# Designing a minibinder for a Streptomyces toxin

The target is the toxin component of a Streptomyces toxin-antitoxin system.

Target sequence: MWDEMMTSRTMKRHRDELFAGALRPVDQTTHDLMRSVCAHLTETDGRPVRLLLESFPPETVSGLWIDLGDHEVVAVEKNTLPLHQMVILGHELWHRKEASLGRRDANGTEGTDGTGGSDRAVAAAARVLGDRWNLGDAVSYVSARTDYDLEEERRAERFGRLLAAKFLPFLVGARSSTPPDAMVGRIRAALGR

Starting binder: MVRFSDYFEDDEDIREFVNKKLGKKLSAEQAEALTLAIYYAVDNDDEKLMKELFEIIESIKED

Folding the sequences together gives this model.
Amino acid sequence: MWDEMMTSRTMKRHRDELFAGALRPVDQTTHDLMRSVCAHLTETDGRPVRLLLESFPPETVSGLWIDLGDHEVVAVEKNTLPLHQMVILGHELWHRKEASLGRRDANGTEGTDGTGGSDRAVAAAARVLGDRWNLGDAVSYVSARTDYDLEEERRAERFGRLLAAKFLPFLVGARSSTPPDAMVGRIRAALGR
Amino acid sequence: MVRFSDYFEDDEDIREFVNKKLGKKLSAEQAEALTLAIYYAVDNDDEKLMKELFEIIESIKED
């Protein structure tokens, strides 16, 4: 399930779904677009997907995703450029996507006796986060978890870039109606060329 | 005369090219922006954008 066949075709389909679900008929900042992506996921799954912009501790992660059972949290580093924030968001949302696919591949067998994987993940997250959100504890939980293998991490990095690239005209132009020539000029300016 | 197919066989090659071949001449933010622009151009088969990006890449290499 989590092999190269989960690869560019599945990623591009999911990217296109998120992109289409996030656009509104109004001007959107990068943060508005990120919120719209999470709102789309909330709508399709029927469970809140909350976006938080946070200052992460130095030399730790720059994003995380946690499923808390009744809702989900996606936290993204707020002290970086909007273009990179979209990359981080896509990175975390790919971990979310793979977790969703893993539940489906359990052959529909539900966890019994309260030992199901989701029950344990919820209990572990609640223990780390306590009664309220605590970024430091969440970072420690994600870091200690290390159950993402190197290949999943590589896929998440790739998806983050694919998603951000799809949104690129909106991220560099700040307006959705930018003509192609204006976009090229903005790219040149960003590169000092 | 030179095409992006001479540079890249898949999406991961783009990131590695920019970081390893141009990264000394670009800030991290510039390298990411260029990487994403190339992804966008390839994904949309935008030949005009590909040509403009190739010219930019050659300019960076000459620095």
């Amino acid at each position: 399930m989590w092999d190269e066949m989960m690869t560019s075709r599945t990623m591009k389909r999911h990217r296109d779904e998120l992109f289409a679900g996030a656009l509104r008929p109004v001007d959107q900042t990068t943060h508005d677009l990120m919120r719209s992506v999470c709102a789309h996921l909330t709508e399709t799954d029927g469970r809140p997907v909350r976006l938080l912009l946070e200052s992460f501790p130095p030399e730790t992660v720059s994003g995380l995703w946690i499923d808390l059972g009744d809702h989900e949290v996606v936290a993204v580093e707020k002290n970086t450029l909007p273009l990179h924030q979209m990359v981080i968001l896509g990175h975390e949302l790919w971990h979310r996507k793979e977790a969703s696919l893993g539940r489906r591949d359990a052959n529909g067998t539900e966890g019994t006796d309260g030992t199901g994987g989701s029950d344990r993940a919820v209990a572990a997250a609640a223990r780390v986060l306590g009664d309220r959100w605590n970024l430091g504890d969440a970072v420690s939980y994600v870091s200690a978890r290390t159950d993402y293998d190197l290949e999943e991490e590589r896929r998440a990095e790739r998806f983050g870039r694919l998603l951000a690239a799809k949104f690129l005209p909106f991220l560099v132009g700040a307006r959705s109606s930018t003509p192609p020539d204006a976009m090229v000029g903005r790219i040149r300016a960003a590169l000092g060329r | 005369m030179v095409r992006f197919s001479d540079y890249f066989e898949d999406d991961e090659d783009i990131r590695e090219f920019v970081n390893k071949k141009l990264g000394k001449k670009l800030s991290a933010e510039q390298a990411e922006a260029l990487t994403l622009a190339i992804y966008y151009a390839v994904d949309n088969d935008d030949e005009k954008l590909m040509k403009e990006l190739f010219e930019i890449i050659e300019s960076i290499k000459e620095d």

Nothing here was measured in a lab: every structure and every mutation's effect is a computer prediction.

## The binder's second helix

Q: Binder L36 rests against target L83, R161, A164 and A165. Does L36A push predicted affinity up or down?

A: Far down. No reliable binding mode emerges, probably because alanine is too small to fill this largely nonpolar site. The starting binder remains the template, the best design so far.

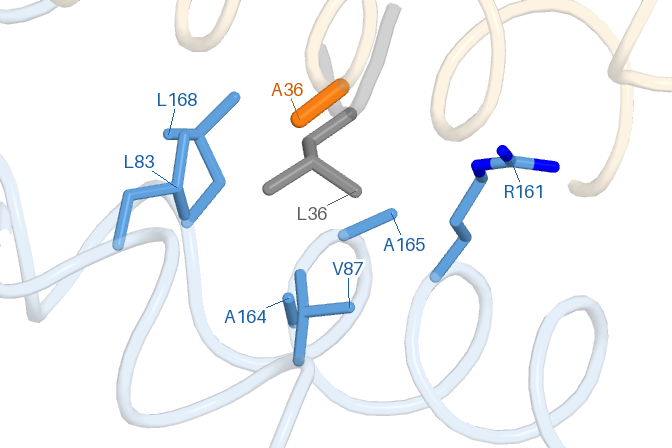
L36A near target L83, R161, A164 and A165, with the old side chain gray, the new one orange and target residues blue. The close-ups each come from a single predicted structure, whose polar contacts are dashed; the text follows the consensus of the predictions, so the two can differ.

Q: Binder V42 makes no lasting target contact. Should I expect V42M to leave binding intact, or change it?

A: Predicted binding stays about the same. Methionine finds no steady partner either, which likely explains the indifference. The template keeps valine.

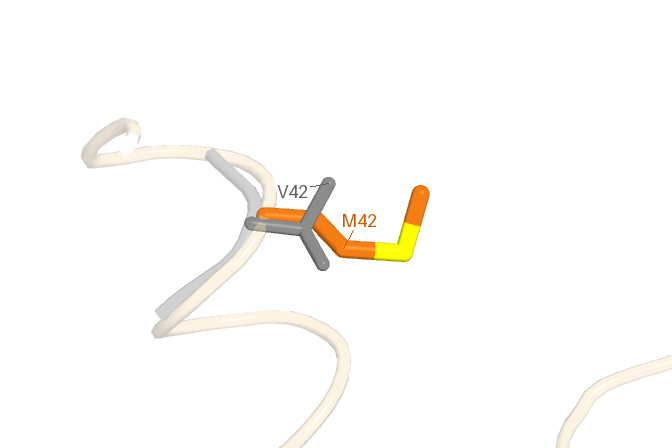
V42M, with no target residue near enough to draw.

Q: Binder A33 grazes target L83, and binder L34 leans on target L191. How would A33D with L34V change engagement?

A: They weaken predicted engagement and are dropped. D33 only brushes target L83, R186 and I187, while V34 loses L191 and just reaches I187. A charge among nonpolar groups or the shorter side chain could each be responsible.

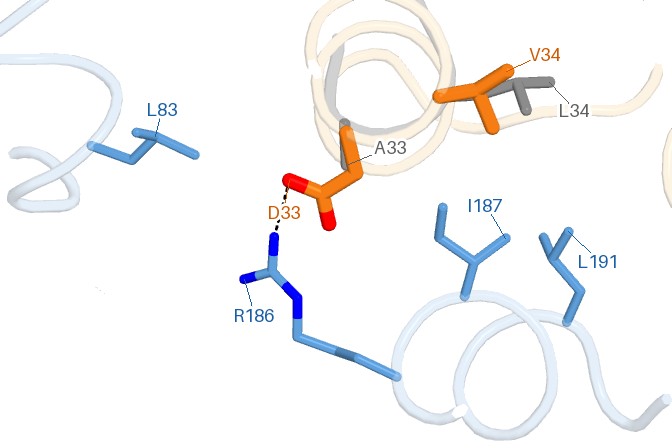
A33D and L34V with target L83, R186, I187 and L191.

## Around the target's C-terminus

Q: Binder S59, in the third helix, lightly touches target R193. Do you think S59Q raises or lowers affinity?

A: It lowers predicted affinity, so serine stays. Glutamine merely skims target R188 and R193, and the contacts offer no clear explanation for the loss.

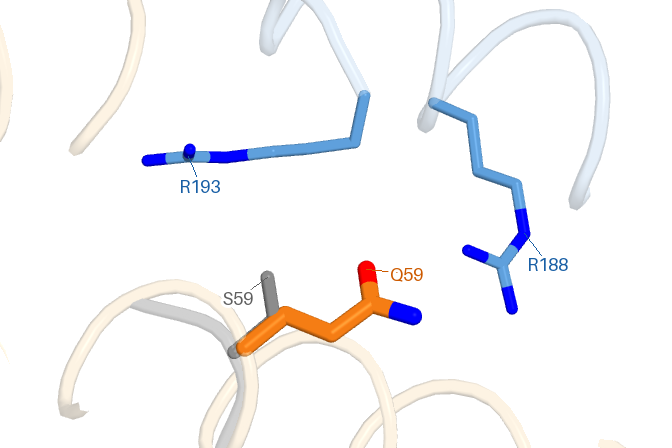
S59Q beside target R188 and R193.

Q: Binder L34 lies against target L191. Should I expect L34H to preserve binding, or alter it?

A: Modelled binding is roughly preserved. Histidine also meets L191, suggesting that a more polar side chain can serve if it reaches that far. The template is unchanged.

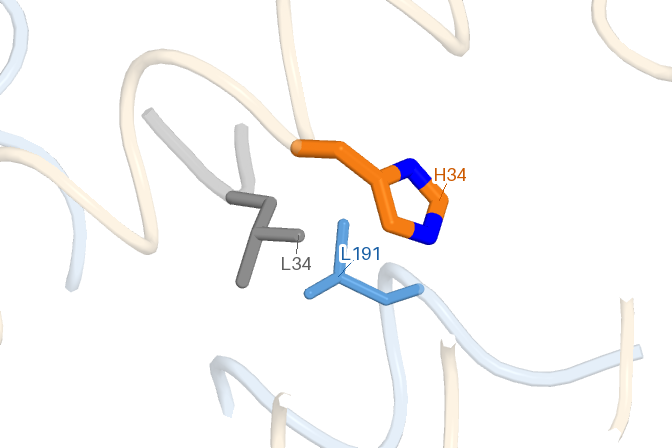
L34H next to target L191.

Q: Binder I60 rests on target R193. How would I60E affect engagement?

A: Predicted engagement hardly changes, and the mutation is not kept. The binder shifts, bringing E60 against target M183 and giving binder D11 a salt bridge to target R158. Such new contacts may offset those lost, including binder A37 against target I187.

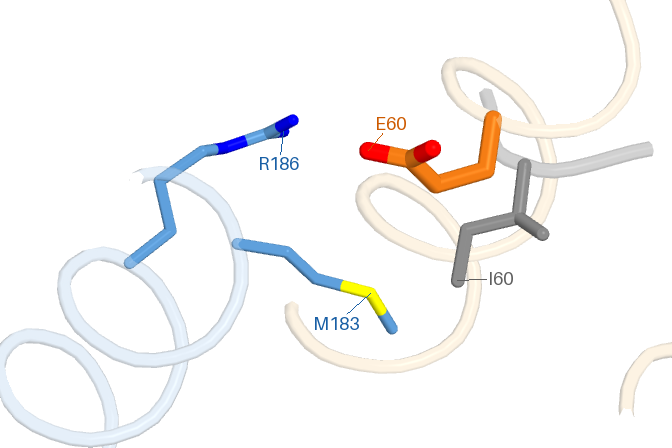
I60E with target M183 and R186, the old binder overlaid on the new pose.

## Along the second helix and its neighbor

Q: Binder D43 forms a salt bridge with target R15, and binder L53 grazes target I187. Do D43E and L53F together move affinity up or down?

A: Sharply down in the prediction, so both are discarded. E43 trades target R15 for R158 and touches L162, F53 settles against I187, and binder L36 loses target A165. The longer acid or the bulkier ring may disturb the fit, but their effects cannot be separated.

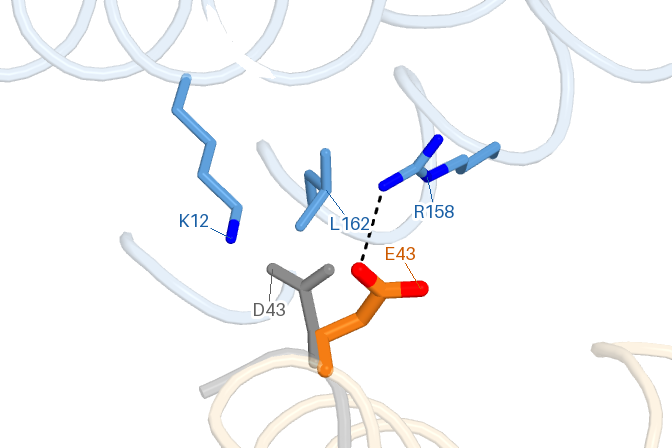
D43E with target K12, R158 and L162, the old binder overlaid on the new pose.

Q: Binder Y40 covers target L168, P169 and M183. Will Y40V leave binding intact?

A: No, predicted binding becomes much worse, and tyrosine stays. The binder moves, V40 lands against target R161, and binder E32 loses its hydrogen bond to target H84. Valine is presumably too short to span the nonpolar patch.

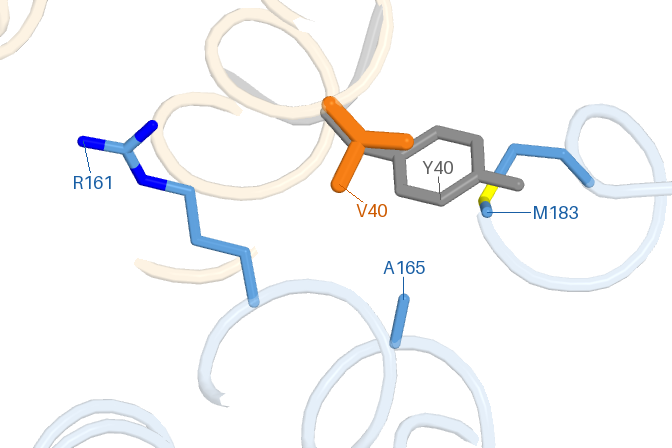
Y40V with target R161, A165 and M183, the old binder overlaid on the new pose.

Q: Binder Q30 contacts target L191, while binder E32 lies against target H84 and hydrogen-bonds to it. How would Q30R with E32F change engagement?

A: They greatly weaken computed engagement, leaving no dependable placement, and are rejected. Phenylalanine cannot supply glutamate's hydrogen bond, and arginine adds positive charge near an arginine-rich surface. Either could be the cause.

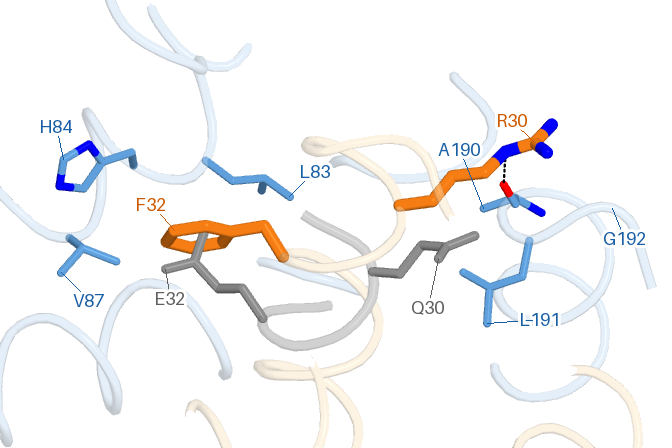
Q30R and E32F near target L83, H84, V87 and L191.

## The target's arginines and nearby surfaces

Q: Binder R15 presses against target R161, a like charge, and binder D63 forms a salt bridge with target R193. What is your view of R15Y with D63E: affinity up or down?

A: Predicted affinity goes up, and this design becomes the template. Y15 still lies against R161, and E63 keeps the salt bridge. Binder D11 now pairs with target R158, while binder K25 and Q30 gain hydrogen bonds involving backbone atoms at target R193 and L191. Relief of charge repulsion is a plausible reason, though this design alone cannot assign credit.

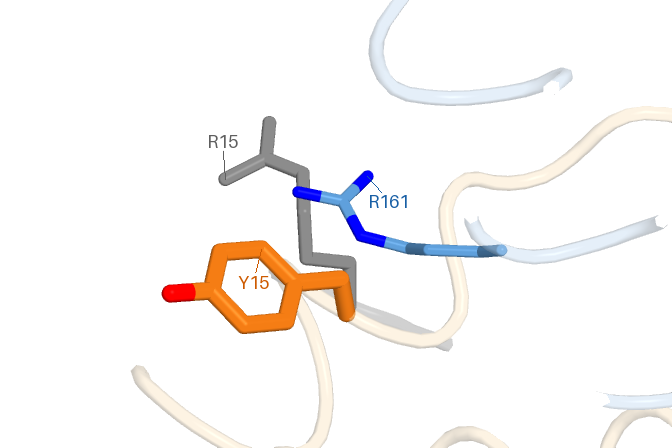
R15Y beside target R161.

Q: In this template, binder Y39 rests on target R161 and L162. Should I expect Y39E to leave binding intact, or change it?

A: It changes predicted binding for the better and joins the template. E39 only brushes target L162 and A165 and forms no salt bridge, so direct contacts do not explain the gain. An acid may simply suit the surrounding positive charge.

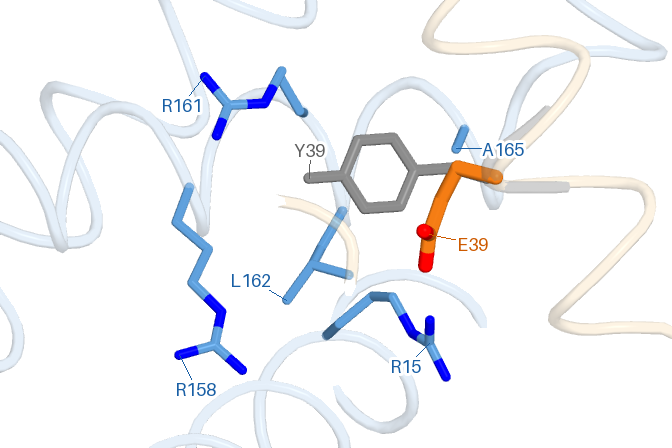
Y39E among target R15, R158, R161, L162 and A165.

Q: Binder L36 still contacts target L83, R161, A164 and A165. How would L36T change engagement?

A: It leaves modelled engagement about level, and leucine is retained. Threonine holds on to L83 and A165. Its branched side chain may fill enough space where alanine did not, or the current template may be more forgiving.

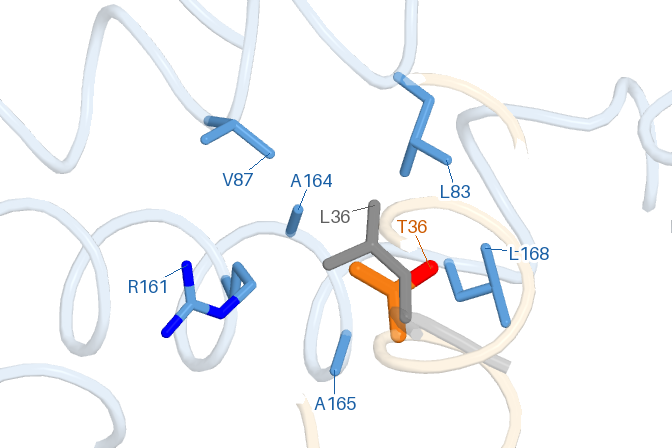
L36T near target L83, R161, A164 and A165.

## Target M183 and the C-terminal region

Q: Binder Y40 spans target L168, P169 and M183, and binder L49 grazes target V184 and I187. Do Y40M and L49F push affinity up or down?

A: Down, by prediction, so neither is kept. M40 reaches the same residues and F49 meets target M183 and V184, but binder D11 loses target R158 and L162. Losing the flat ring at 40 or adding bulk at 49 might tilt the binder.

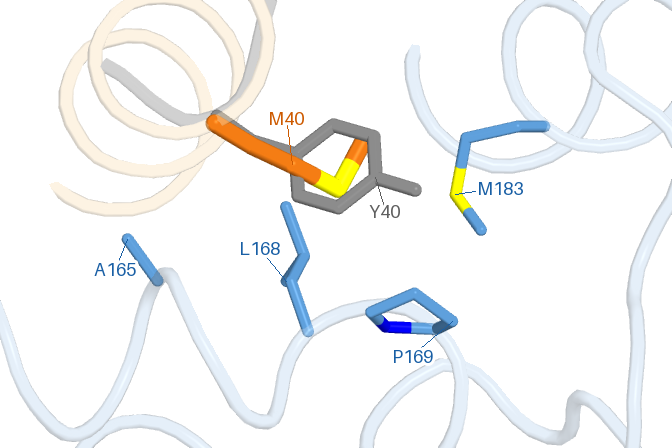
Y40M with target A165, L168, P169 and M183.

Q: Binder E63 forms a salt bridge with target R193. Should I expect the reversion E63D to alter binding?

A: Predicted binding is essentially intact, and the template keeps E63. Aspartate makes the same bridge, although binder K25 loses its hydrogen bond to R193. Either acid seems adequate, which points to R15Y as the main source of the earlier paired gain.

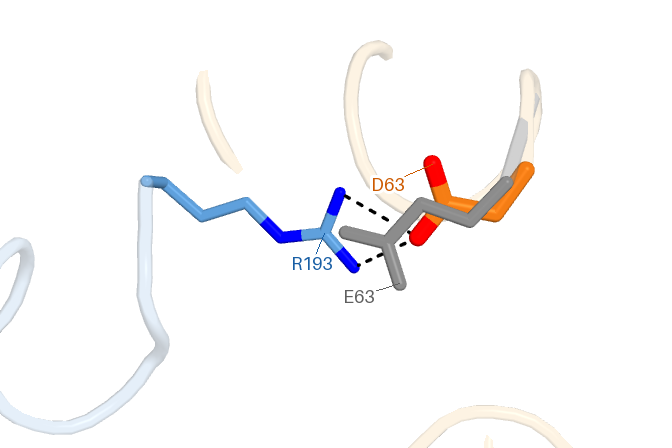
E63D beside target R193.

Q: Binder S59 and E62 have no steady target partners in this template. How would S59E with E62A affect engagement?

A: Computed engagement stays much the same, so neither is adopted. E59 forms a salt bridge with target R188, A62 stays out of contact, and binder D11 loses some packing against target R158 and L162. The changes may cancel, or a bridge here may be worth little.

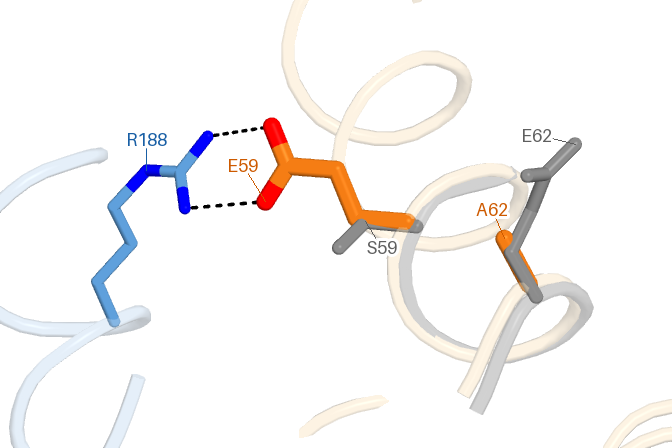
S59E and E62A with target R188.

## What the target wants from a binder

The best design carries R15Y, Y39E and D63E, and is predicted to bind far better than the starting binder.

Final binder: MVRFSDYFEDDEDIYEFVNKKLGKKLSAEQAEALTLAIEYAVDNDDEKLMKELFEIIESIKEE

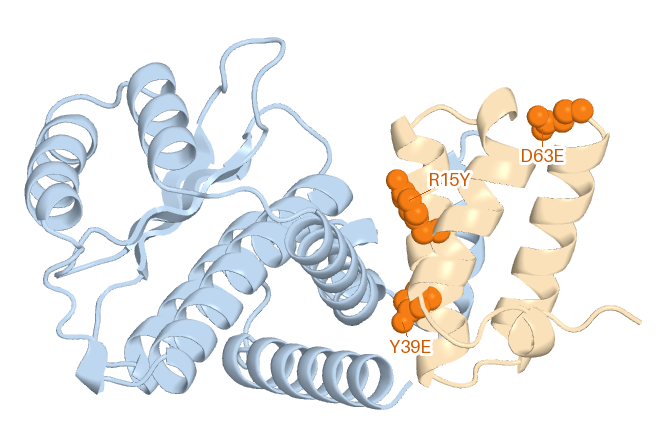
The final complex, with the target pale blue, the binder pale orange and side chains that differ from the start shown as orange spheres.

The predictions favor a nonpolar center on the binder's second helix. Position 40 does best with tyrosine across target L168, P169 and M183. Position 36 needs some bulk against target L83 and A165, from leucine or, in the improved template, threonine. Leucine or histidine at 34 reaches target L191.

Around that center, they favor acidic or neutral residues facing the target's arginines: tyrosine at binder 15 against R161, glutamate at 39, and either acid at 63 for R193. The best design also keeps binder D11 paired with target R158, D43 with target R15, and E32 with target H84.

They disfavor positive charge beside target R161, alanine at binder 36, valine at 40 and glutamine at 59. The pairs A33D/L34V, D43E/L53F, Q30R/E32F and Y40M/L49F are also best avoided, although blame within each is unresolved. An added contact or salt bridge does not by itself ensure stronger predicted binding.